# Editing an antibody against EthD

The surface this antibody covers on EthD, the ethyl tert-butyl ether degradation protein from Alphaproteobacteria, is a helical stretch with neighbouring loops. It mixes acidic side chains with aromatic and aliphatic ones.

Target sequence: MPMPRFKMLVFSEPFEGREEDFNTWYTGRHLDDICALPGFSGAQRFKLHSVSMGKTLNKYLAIYDLEHDDPDWVVENMFAHRDTAAMPIDPAFNLDATTVMVYEELTPPVTAKS

Starting antibody Fv: VH: QVQLQESGPGLVKPSETLSLTCTVSGGSISSSDITLGWIRQPPGKGLEWIGSIQDEILTHYNPSLKSRVTISVDTSKNQFSLKMNSMTAADTAVYYCARIDLELDFRIGYLRASDKDYWGQGTLVTVSS VL: QSALTQPPSVSGAPGQRVAISCTGSSAYINTVTDVHWYQQLPRTAPKLLIYGNNKRPSGVPDRFSGSQSGTSASLVITGLQPEDEADYFCQSFRTVSRSAVFGTGTKVTVL

In silico complex, binder last:
Amino acid sequence: MPMPRFKMLVFSEPFEGREEDFNTWYTGRHLDDICALPGFSGAQRFKLHSVSMGKTLNKYLAIYDLEHDDPDWVVENMFAHRDTAAMPIDPAFNLDATTVMVYEELTPPVTAKS
Amino acid sequence: QVQLQESGPGLVKPSETLSLTCTVSGGSISSSDITLGWIRQPPGKGLEWIGSIQDEILTHYNPSLKSRVTISVDTSKNQFSLKMNSMTAADTAVYYCARIDLELDFRIGYLRASDKDYWGQGTLVTVSS
Amino acid sequence: QSALTQPPSVSGAPGQRVAISCTGSSAYINTVTDVHWYQQLPRTAPKLLIYGNNKRPSGVPDRFSGSQSGTSASLVITGLQPEDEADYFCQSFRTVSRSAVFGTGTKVTVL
Repeated sequence: MPMPRFKMLVFSEPFEGREEDFNTWYTGRHLDDICALPGFSGAQRFKLHSVSMGKTLNKYLAIYDLEHDDPDWVVENMFAHRDTAAMPIDPAFNLDATTVMVYEELTPPVTAKS
Repeated sequence: QVQLQESGPGLVKPSETLSLTCTVSGGSISSSDITLGWIRQPPGKGLEWIGSIQDEILTHYNPSLKSRVTISVDTSKNQFSLKMNSMTAADTAVYYCARIDLELDFRIGYLRASDKDYWGQGTLVTVSS
Repeated sequence: QSALTQPPSVSGAPGQRVAISCTGSSAYINTVTDVHWYQQLPRTAPKLLIYGNNKRPSGVPDRFSGSQSGTSASLVITGLQPEDEADYFCQSFRTVSRSAVFGTGTKVTVL
């Protein structure tokens, strides 16, 4: 039976002057640390390129693939591991400016025809 | 100080829709750390969570009631509401509105339960033909 | 079909200790859930007594304590007082979904 699929979106930014440390830690280990937990099946990071319309967004986005019957537990379990030996949090990470949200997949991916 | 007060009819006919409103005084109801909810208690029985709403749009309902329940927020009146369709005698209960505020745990960067828990007095709703 | 089971009643004499269990499955009580306890006096709204498994709100006497282990939680009242005669409910709360389940309730009688 297919497992329900979700995306966890993490909008974030470093403290001023700490961008290099933030990116080194995030890319070097943080994605892997999260993906080692149950329910995560992948991750990818993105940097803000442009804003065509709307309010100012964070500079960085991480998108995680979730496959689990209880996605809220997956997120709760991730938070329980934050800033532990298994998932250290770099001081450059501005937690107060971070947003975490989960979206359920409504459709299969649509692929452009080529 | 935050205070909650239920208002609405005390008597509903079978098959009709219940509409209750909770008025919040002493603070805003618009924040990501605020959870607004409805709970009921049939006479002489236990408490049953009906559902909750966050950020004016994110709702979670008791699965046994989900098909006939809607919770909504009116920020201009600092109120939130319960709508329950297809009422039966089994729905006779005291209905409570409640608010639970979460607090940021700076150590883990996530919201945790706090002691900021507010309930209305409750309003008895009787379903009778 | 209750998700959280409590004894229907417990009793004790003034000054004694009573304990109330709240037992569920790992779906309702686990390492990421918060267990809250409510006291309900007759014809009144429930009052938060314990939150976050074991924390007391300001104004709650230290003779009330909570704990959680495995899939069970416990409320302990020491030095039982006549005003402690009430109904007590556990609640499993999940902060991400903002959802709750109440236990079956326990009537505490002071002899």

Numbering is sequential along each chain. Antibody residues are marked VH or VL, and unmarked residues belong to the target. Nothing here is measured; all structures and outcomes are computed predictions.

At the start, CDR-H3 rests VH Tyr110 on Phe79 and makes backbone hydrogen bonds to Arg82. In CDR-L3, VL Arg94 forms salt bridges with Asp70 and Glu76, while VL Val96 and VL Ser97 lie against the helix, as does VL Val32 of CDR-L1. Each variant is built on and compared with the baseline, the best design so far.

## VH F106W, VH Y110I and VL V32R

This variant is predicted to be an affinity-reducing change. In the baseline, VH Phe106 grazes Leu95, VH Tyr110 meets Phe79 and VL Val32 meets Glu76. The variant cannot be placed reliably, so its contacts offer no explanation.

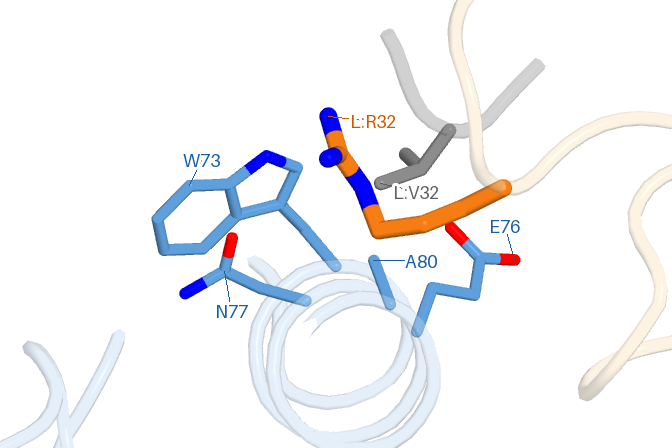
VL V32R near Trp73, Glu76, Asn77 and Ala80, with the old side chain gray, the new one orange and target residues blue. These views use one predicted model apiece and draw its polar contacts as dashes; the text counts only contacts that most of the models share.

## VH G109M and VL V96N

These substitutions reduce predicted affinity. Beforehand, VH Gly109 hydrogen-bonds to Arg82, and VL Val96 sits against Asp72, Val75 and Glu76. Losing glycine's flexibility or valine's nonpolar surface could hurt, but the new complex is too uncertain to tell.

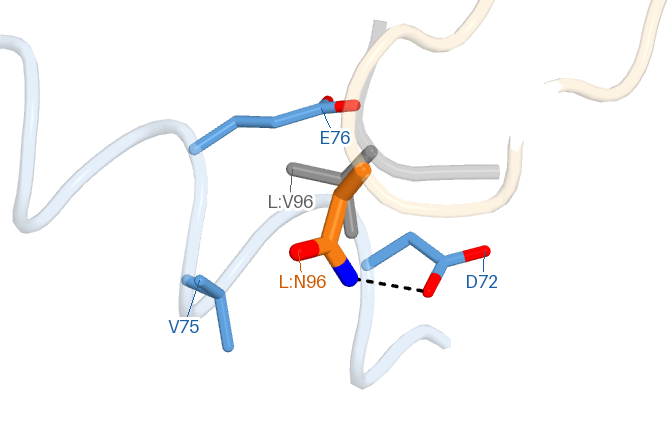
VL V96N beside Asp72, Val75 and Glu76.

## VH L104F and VL V32R

With these edits, modelled binding is diminished. They replace VH Leu104, which brushes Asp96, and VL Val32, which touches Glu76. No dependable pose emerges. VL V32R has now appeared in two weaker variants, though never alone.

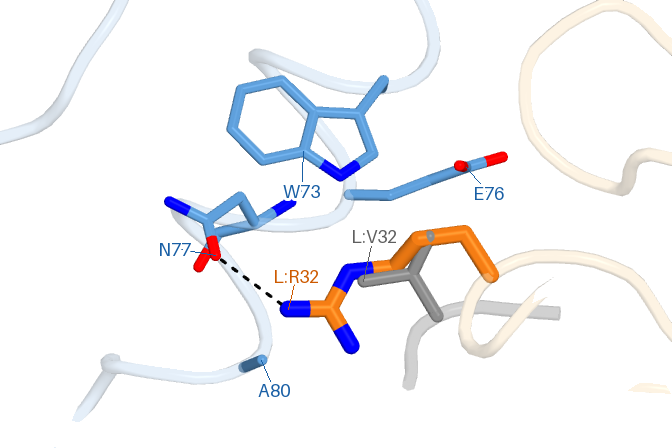
VL V32R with Trp73, Glu76, Asn77 and Ala80.

## VH L102F and VL V35I

This pair is computed to be affinity-enhancing and becomes the baseline. Neither position touches the target steadily before or after, but VH Leu104 now settles against Leu95. The effect may be indirect, through loop shape.

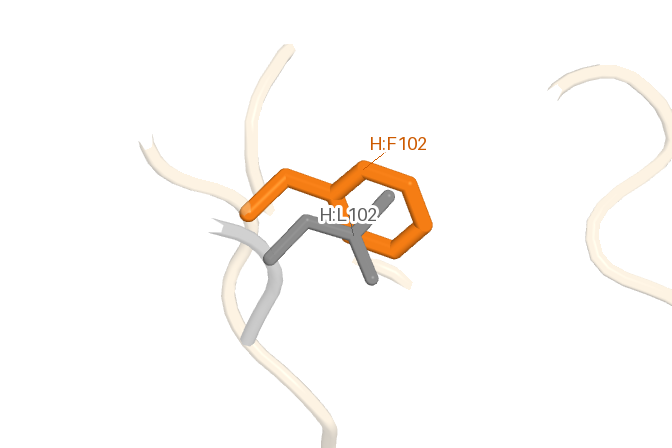
VH L102F, with no target residue close enough to draw.

## VH Y110W and VL R94K

The substitutions lower expected affinity. They alter both the VH Tyr110 ring on Phe79 and the VL Arg94 bridges to Asp70 and Glu76. Although aromatic character and charge are conserved, the variant has no trustworthy pose, leaving the cause open.

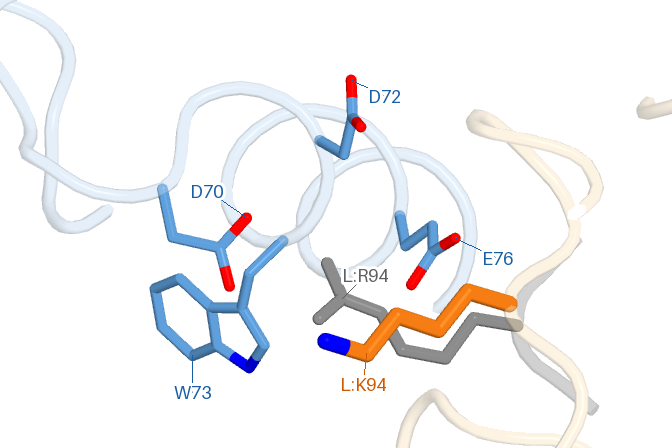
VL R94K among Asp70, Asp72, Trp73 and Glu76.

## VH F106R and VL S97N

Here predicted binding is enhanced, and both edits are kept. VH Phe106 only skims Asp96, whereas arginine forms a salt bridge with it. VL Asn97 still rests on Asp72 and hydrogen-bonds to it, without the serine's backbone bond to Glu76. The charge pairing is a plausible contributor, but neither edit is isolated.

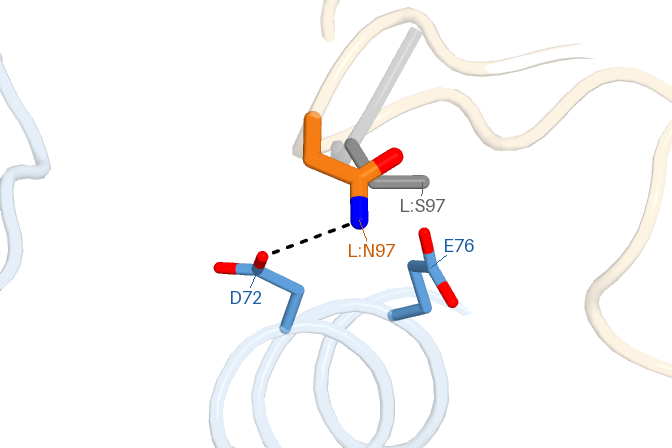
VL S97N beside Asp72 and Glu76.

## VH Y110A and VL T95Y

This variant is predicted to be strongly affinity-enhancing and is carried forward. VL Thr95 hardly reaches Glu76, but tyrosine lies against both Glu76 and Phe79. VH Ala110 retains contact with Phe79, and VH Ile108 joins it. VH Arg106 gains a backbone bond to Arg82, while VL Val96 loses one to Glu76. Removing one ring may make room for the other.

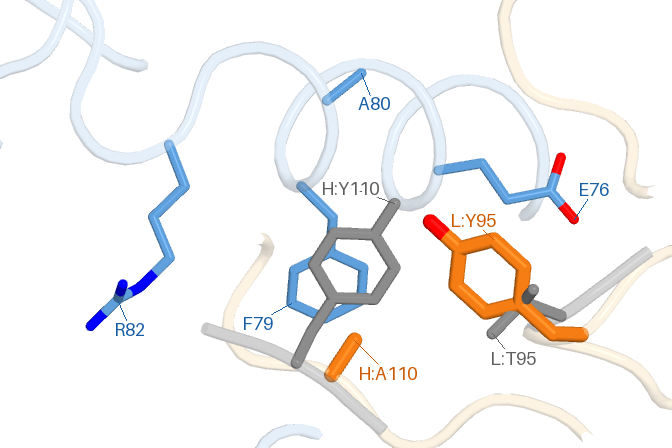
VH Y110A and VL T95Y around Glu76, Phe79, Ala80 and Arg82.

## VH L104Y and VL N30M

These edits reduce modelled affinity. VH Tyr104 trades leucine's packing on Leu95 for a hydrogen bond to that residue's backbone and contact with Asp96. VL position 30 makes no steady contact either way. Backbone bonding to Arg82 shifts from VH Arg106 to VH Ile108 and VH Gly109, and VL Tyr95 loses its packing on Glu76. The new bonds apparently do not repay the lost contacts.

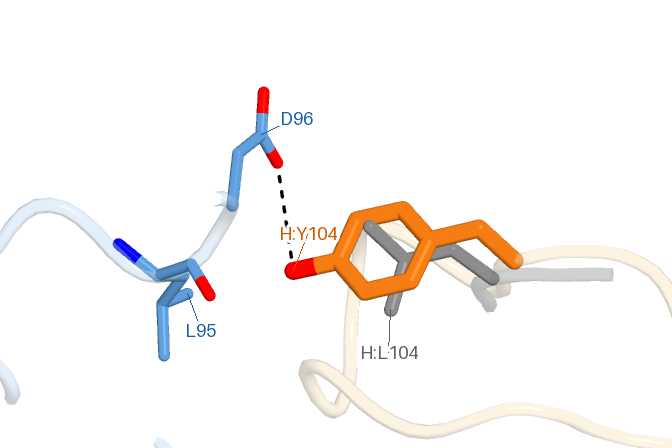
VH L104Y next to Leu95 and Asp96.

## VH R106Q and VH G109R

Computed binding is diminished in this variant. VH Arg109 improves on glycine's faint contacts, bridging to Asp83, bonding to Arg82 and touching Leu95. VH Gln106, however, loses both Asp96 and Arg82, suggesting that the location of the positive charge matters.

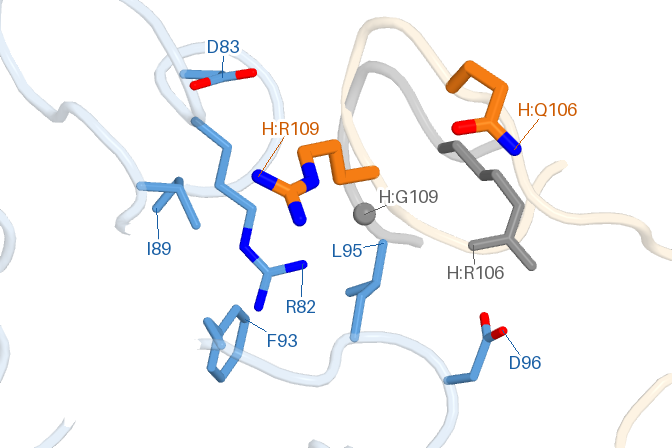
VH G109R and VH R106Q near Arg82, Asp83, Leu95 and Asp96.

## VH R107Q and VL V32N

The pair is predicted to be roughly affinity-neutral, so the baseline stands. VH position 107 only grazes Arg82 with either side chain, and VL Asn32 meets Glu76 as valine does. VL Arg94 loses its packing on Glu76 without evident cost.

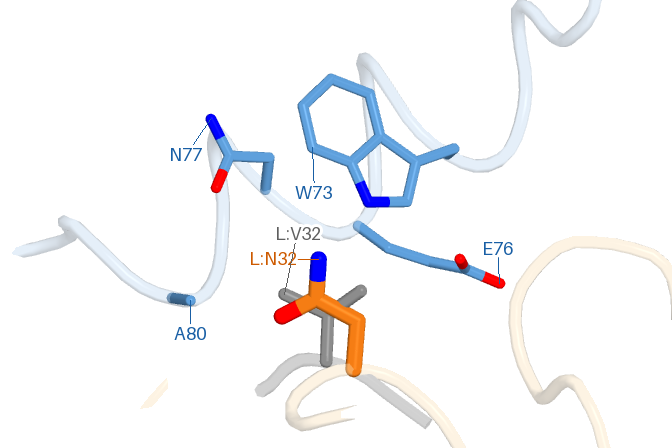
VL V32N facing Trp73, Glu76, Asn77 and Ala80.

## VH I100L, VL T31G and VL N97S

These substitutions enhance predicted affinity, and all three enter the baseline. The first two positions have no steady contacts before or after. Restored VL Ser97 keeps the hydrogen bond to Asp72 but not the packing.

Nearby, VL Val32 gains Trp73 and VL Tyr95 gains a backbone bond to Glu76. VL Arg94 leaves Glu76 and lies against Asp72, which VL Val96 releases. The benefit may come from this reseating of the VL loops.

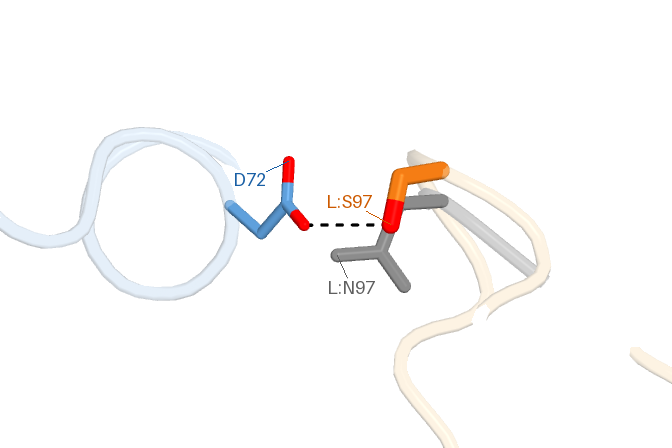
VL N97S beside Asp72.

## VH R107A and VL R94K

Expected binding is about preserved, and the baseline is unchanged. VH Ala107 skims Arg82 as arginine does. VL Lys94 keeps the Asp70 salt bridge and the Asp72 contact, so either positive side chain seems adequate in this setting.

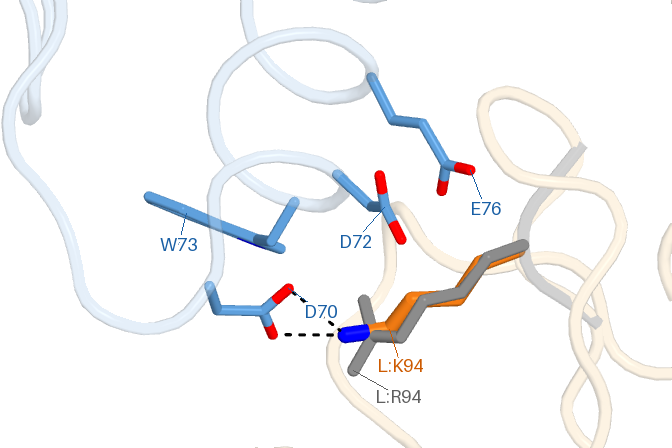
VL R94K with Asp70, Asp72, Trp73 and Glu76.

## VH I108F and VH A110R

This variant is modelled as sharply affinity-reducing. VH Phe108 contacts Ala80 instead of Phe79, while VH Arg110 remains on Phe79. Among other shifts, VL Val96 loses its packing on Phe79 and VL Tyr95 its packing on Glu76. Two larger side chains probably crowd this region.

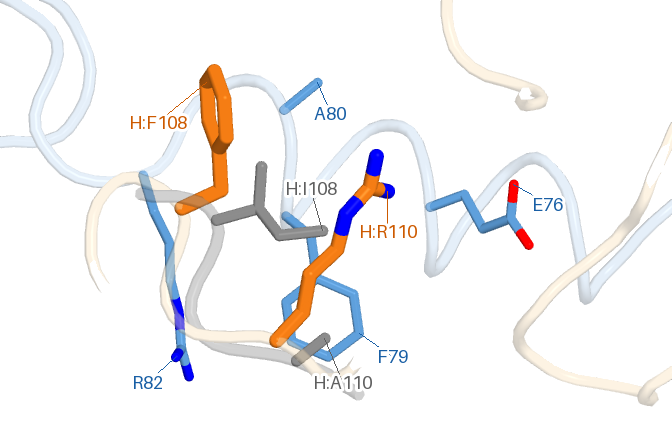
VH I108F and VH A110R around Glu76, Phe79, Ala80 and Arg82.

## VH R106N and VL Y95N

The substitutions greatly reduce predicted affinity. VH Asn106 gives up Asp96 and Arg82 and merely brushes Leu95. VL Asn95 keeps the backbone bond to Glu76 but loses the ring's packing on Glu76 and Phe79. Short, neutral asparagine seems a poor replacement for a long cation or a ring, though the two costs cannot be separated.

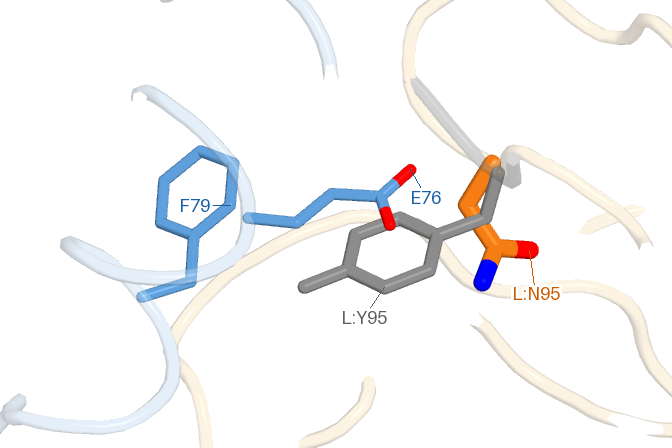
VL Y95N near Glu76 and Phe79.

## VH G109K and VL V32I

With this pair, computed binding is diminished. VL Ile32 retains valine's contacts with Trp73, Glu76 and Asn77. VH Lys109 bridges to Asp83, meets Leu95 and takes up a backbone bond to Arg82, which VH Arg106 loses. Added contacts again bring no gain, perhaps because the loop's shape suits glycine.

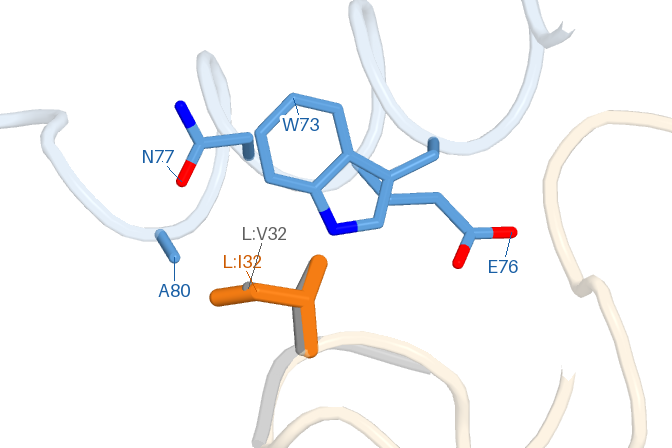
VL V32I against Trp73, Glu76, Asn77 and Ala80.

## VL Y95L and VL V96L

This is predicted to be an affinity-reducing change. VL Leu95 keeps tyrosine's partners, but VL Leu96 lies on Asp72 and Val75, giving up valine's packing on Glu76 and Phe79. VL Arg94 regains its Glu76 bridge, yet poorer coverage of Phe79 may outweigh that.

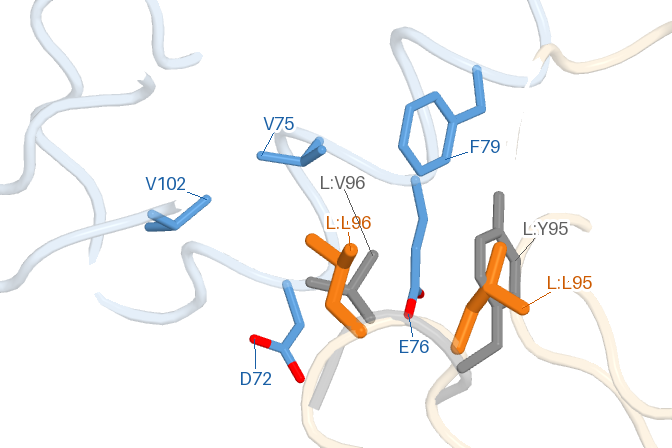
VL V96L and VL Y95L near Asp72, Val75, Glu76 and Phe79.

## VH L104W and VL S97N

These edits lower modelled affinity by a wide margin. VH Trp104 scarcely reaches Leu95, where leucine sits closely, and Arg82 bonding again moves from VH Arg106 to VH Ile108 and VH Gly109. VL Asn97 keeps the Asp72 hydrogen bond and adds packing. Since an earlier baseline accommodates that asparagine, bulky tryptophan is the likelier cause.

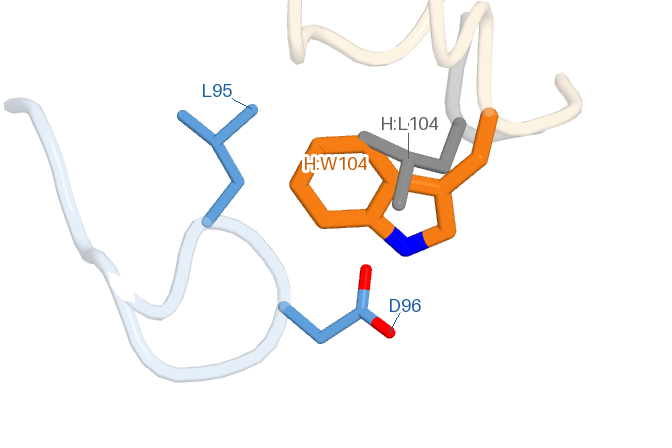
VH L104W beside Leu95 and Asp96.

## The final design and what EthD wants

The best design is the baseline reached with VH I100L, VL T31G and VL N97S, and it is predicted to bind far better than the start. Altogether it carries VH I100L, L102F, F106R and Y110A, and VL T31G, V35I and T95Y.

Final sequence: VH: QVQLQESGPGLVKPSETLSLTCTVSGGSISSSDITLGWIRQPPGKGLEWIGSIQDEILTHYNPSLKSRVTISVDTSKNQFSLKMNSMTAADTAVYYCARLDFELDRRIGALRASDKDYWGQGTLVTVSS VL: QSALTQPPSVSGAPGQRVAISCTGSSAYINGVTDIHWYQQLPRTAPKLLIYGNNKRPSGVPDRFSGSQSGTSASLVITGLQPEDEADYFCQSFRYVSRSAVFGTGTKVTVL

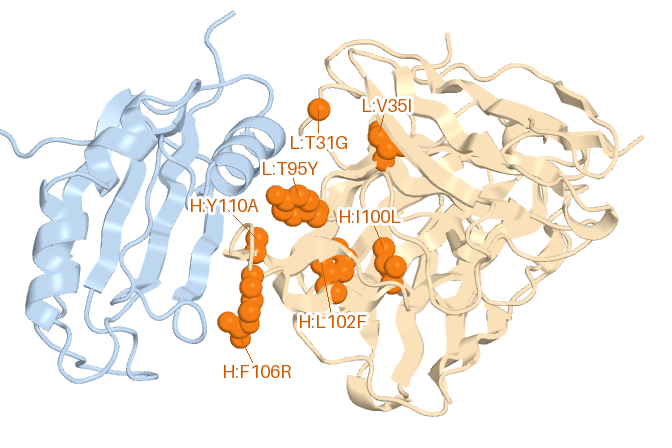
The final complex, with the target pale blue, the antibody pale orange and side chains that differ from the start as orange spheres.

The predictions favor surrounding Phe79 with closely fitted side chains: aromatic VL Tyr95, branched VL Val96 and VH Ile108, and small VH Ala110. They also favor positive charges facing the loop aspartates, with VH Arg106 at Asp96 and arginine or lysine at VL position 94 for Asp70. Medium-sized, nonpolar VH Leu104 suits Leu95, compact VL Val32 fits the helix, and small, polar VL Ser97 bonds to Asp72.

The predictions disfavor aromatic rings at VH position 104, long side chains replacing VH Gly109, added bulk at VH positions 108 and 110, arginine at VL position 32, and loss of the VH Arg106 charge or the VL Tyr95 ring. Because every variant combines edits, each of these preferences remains an inference.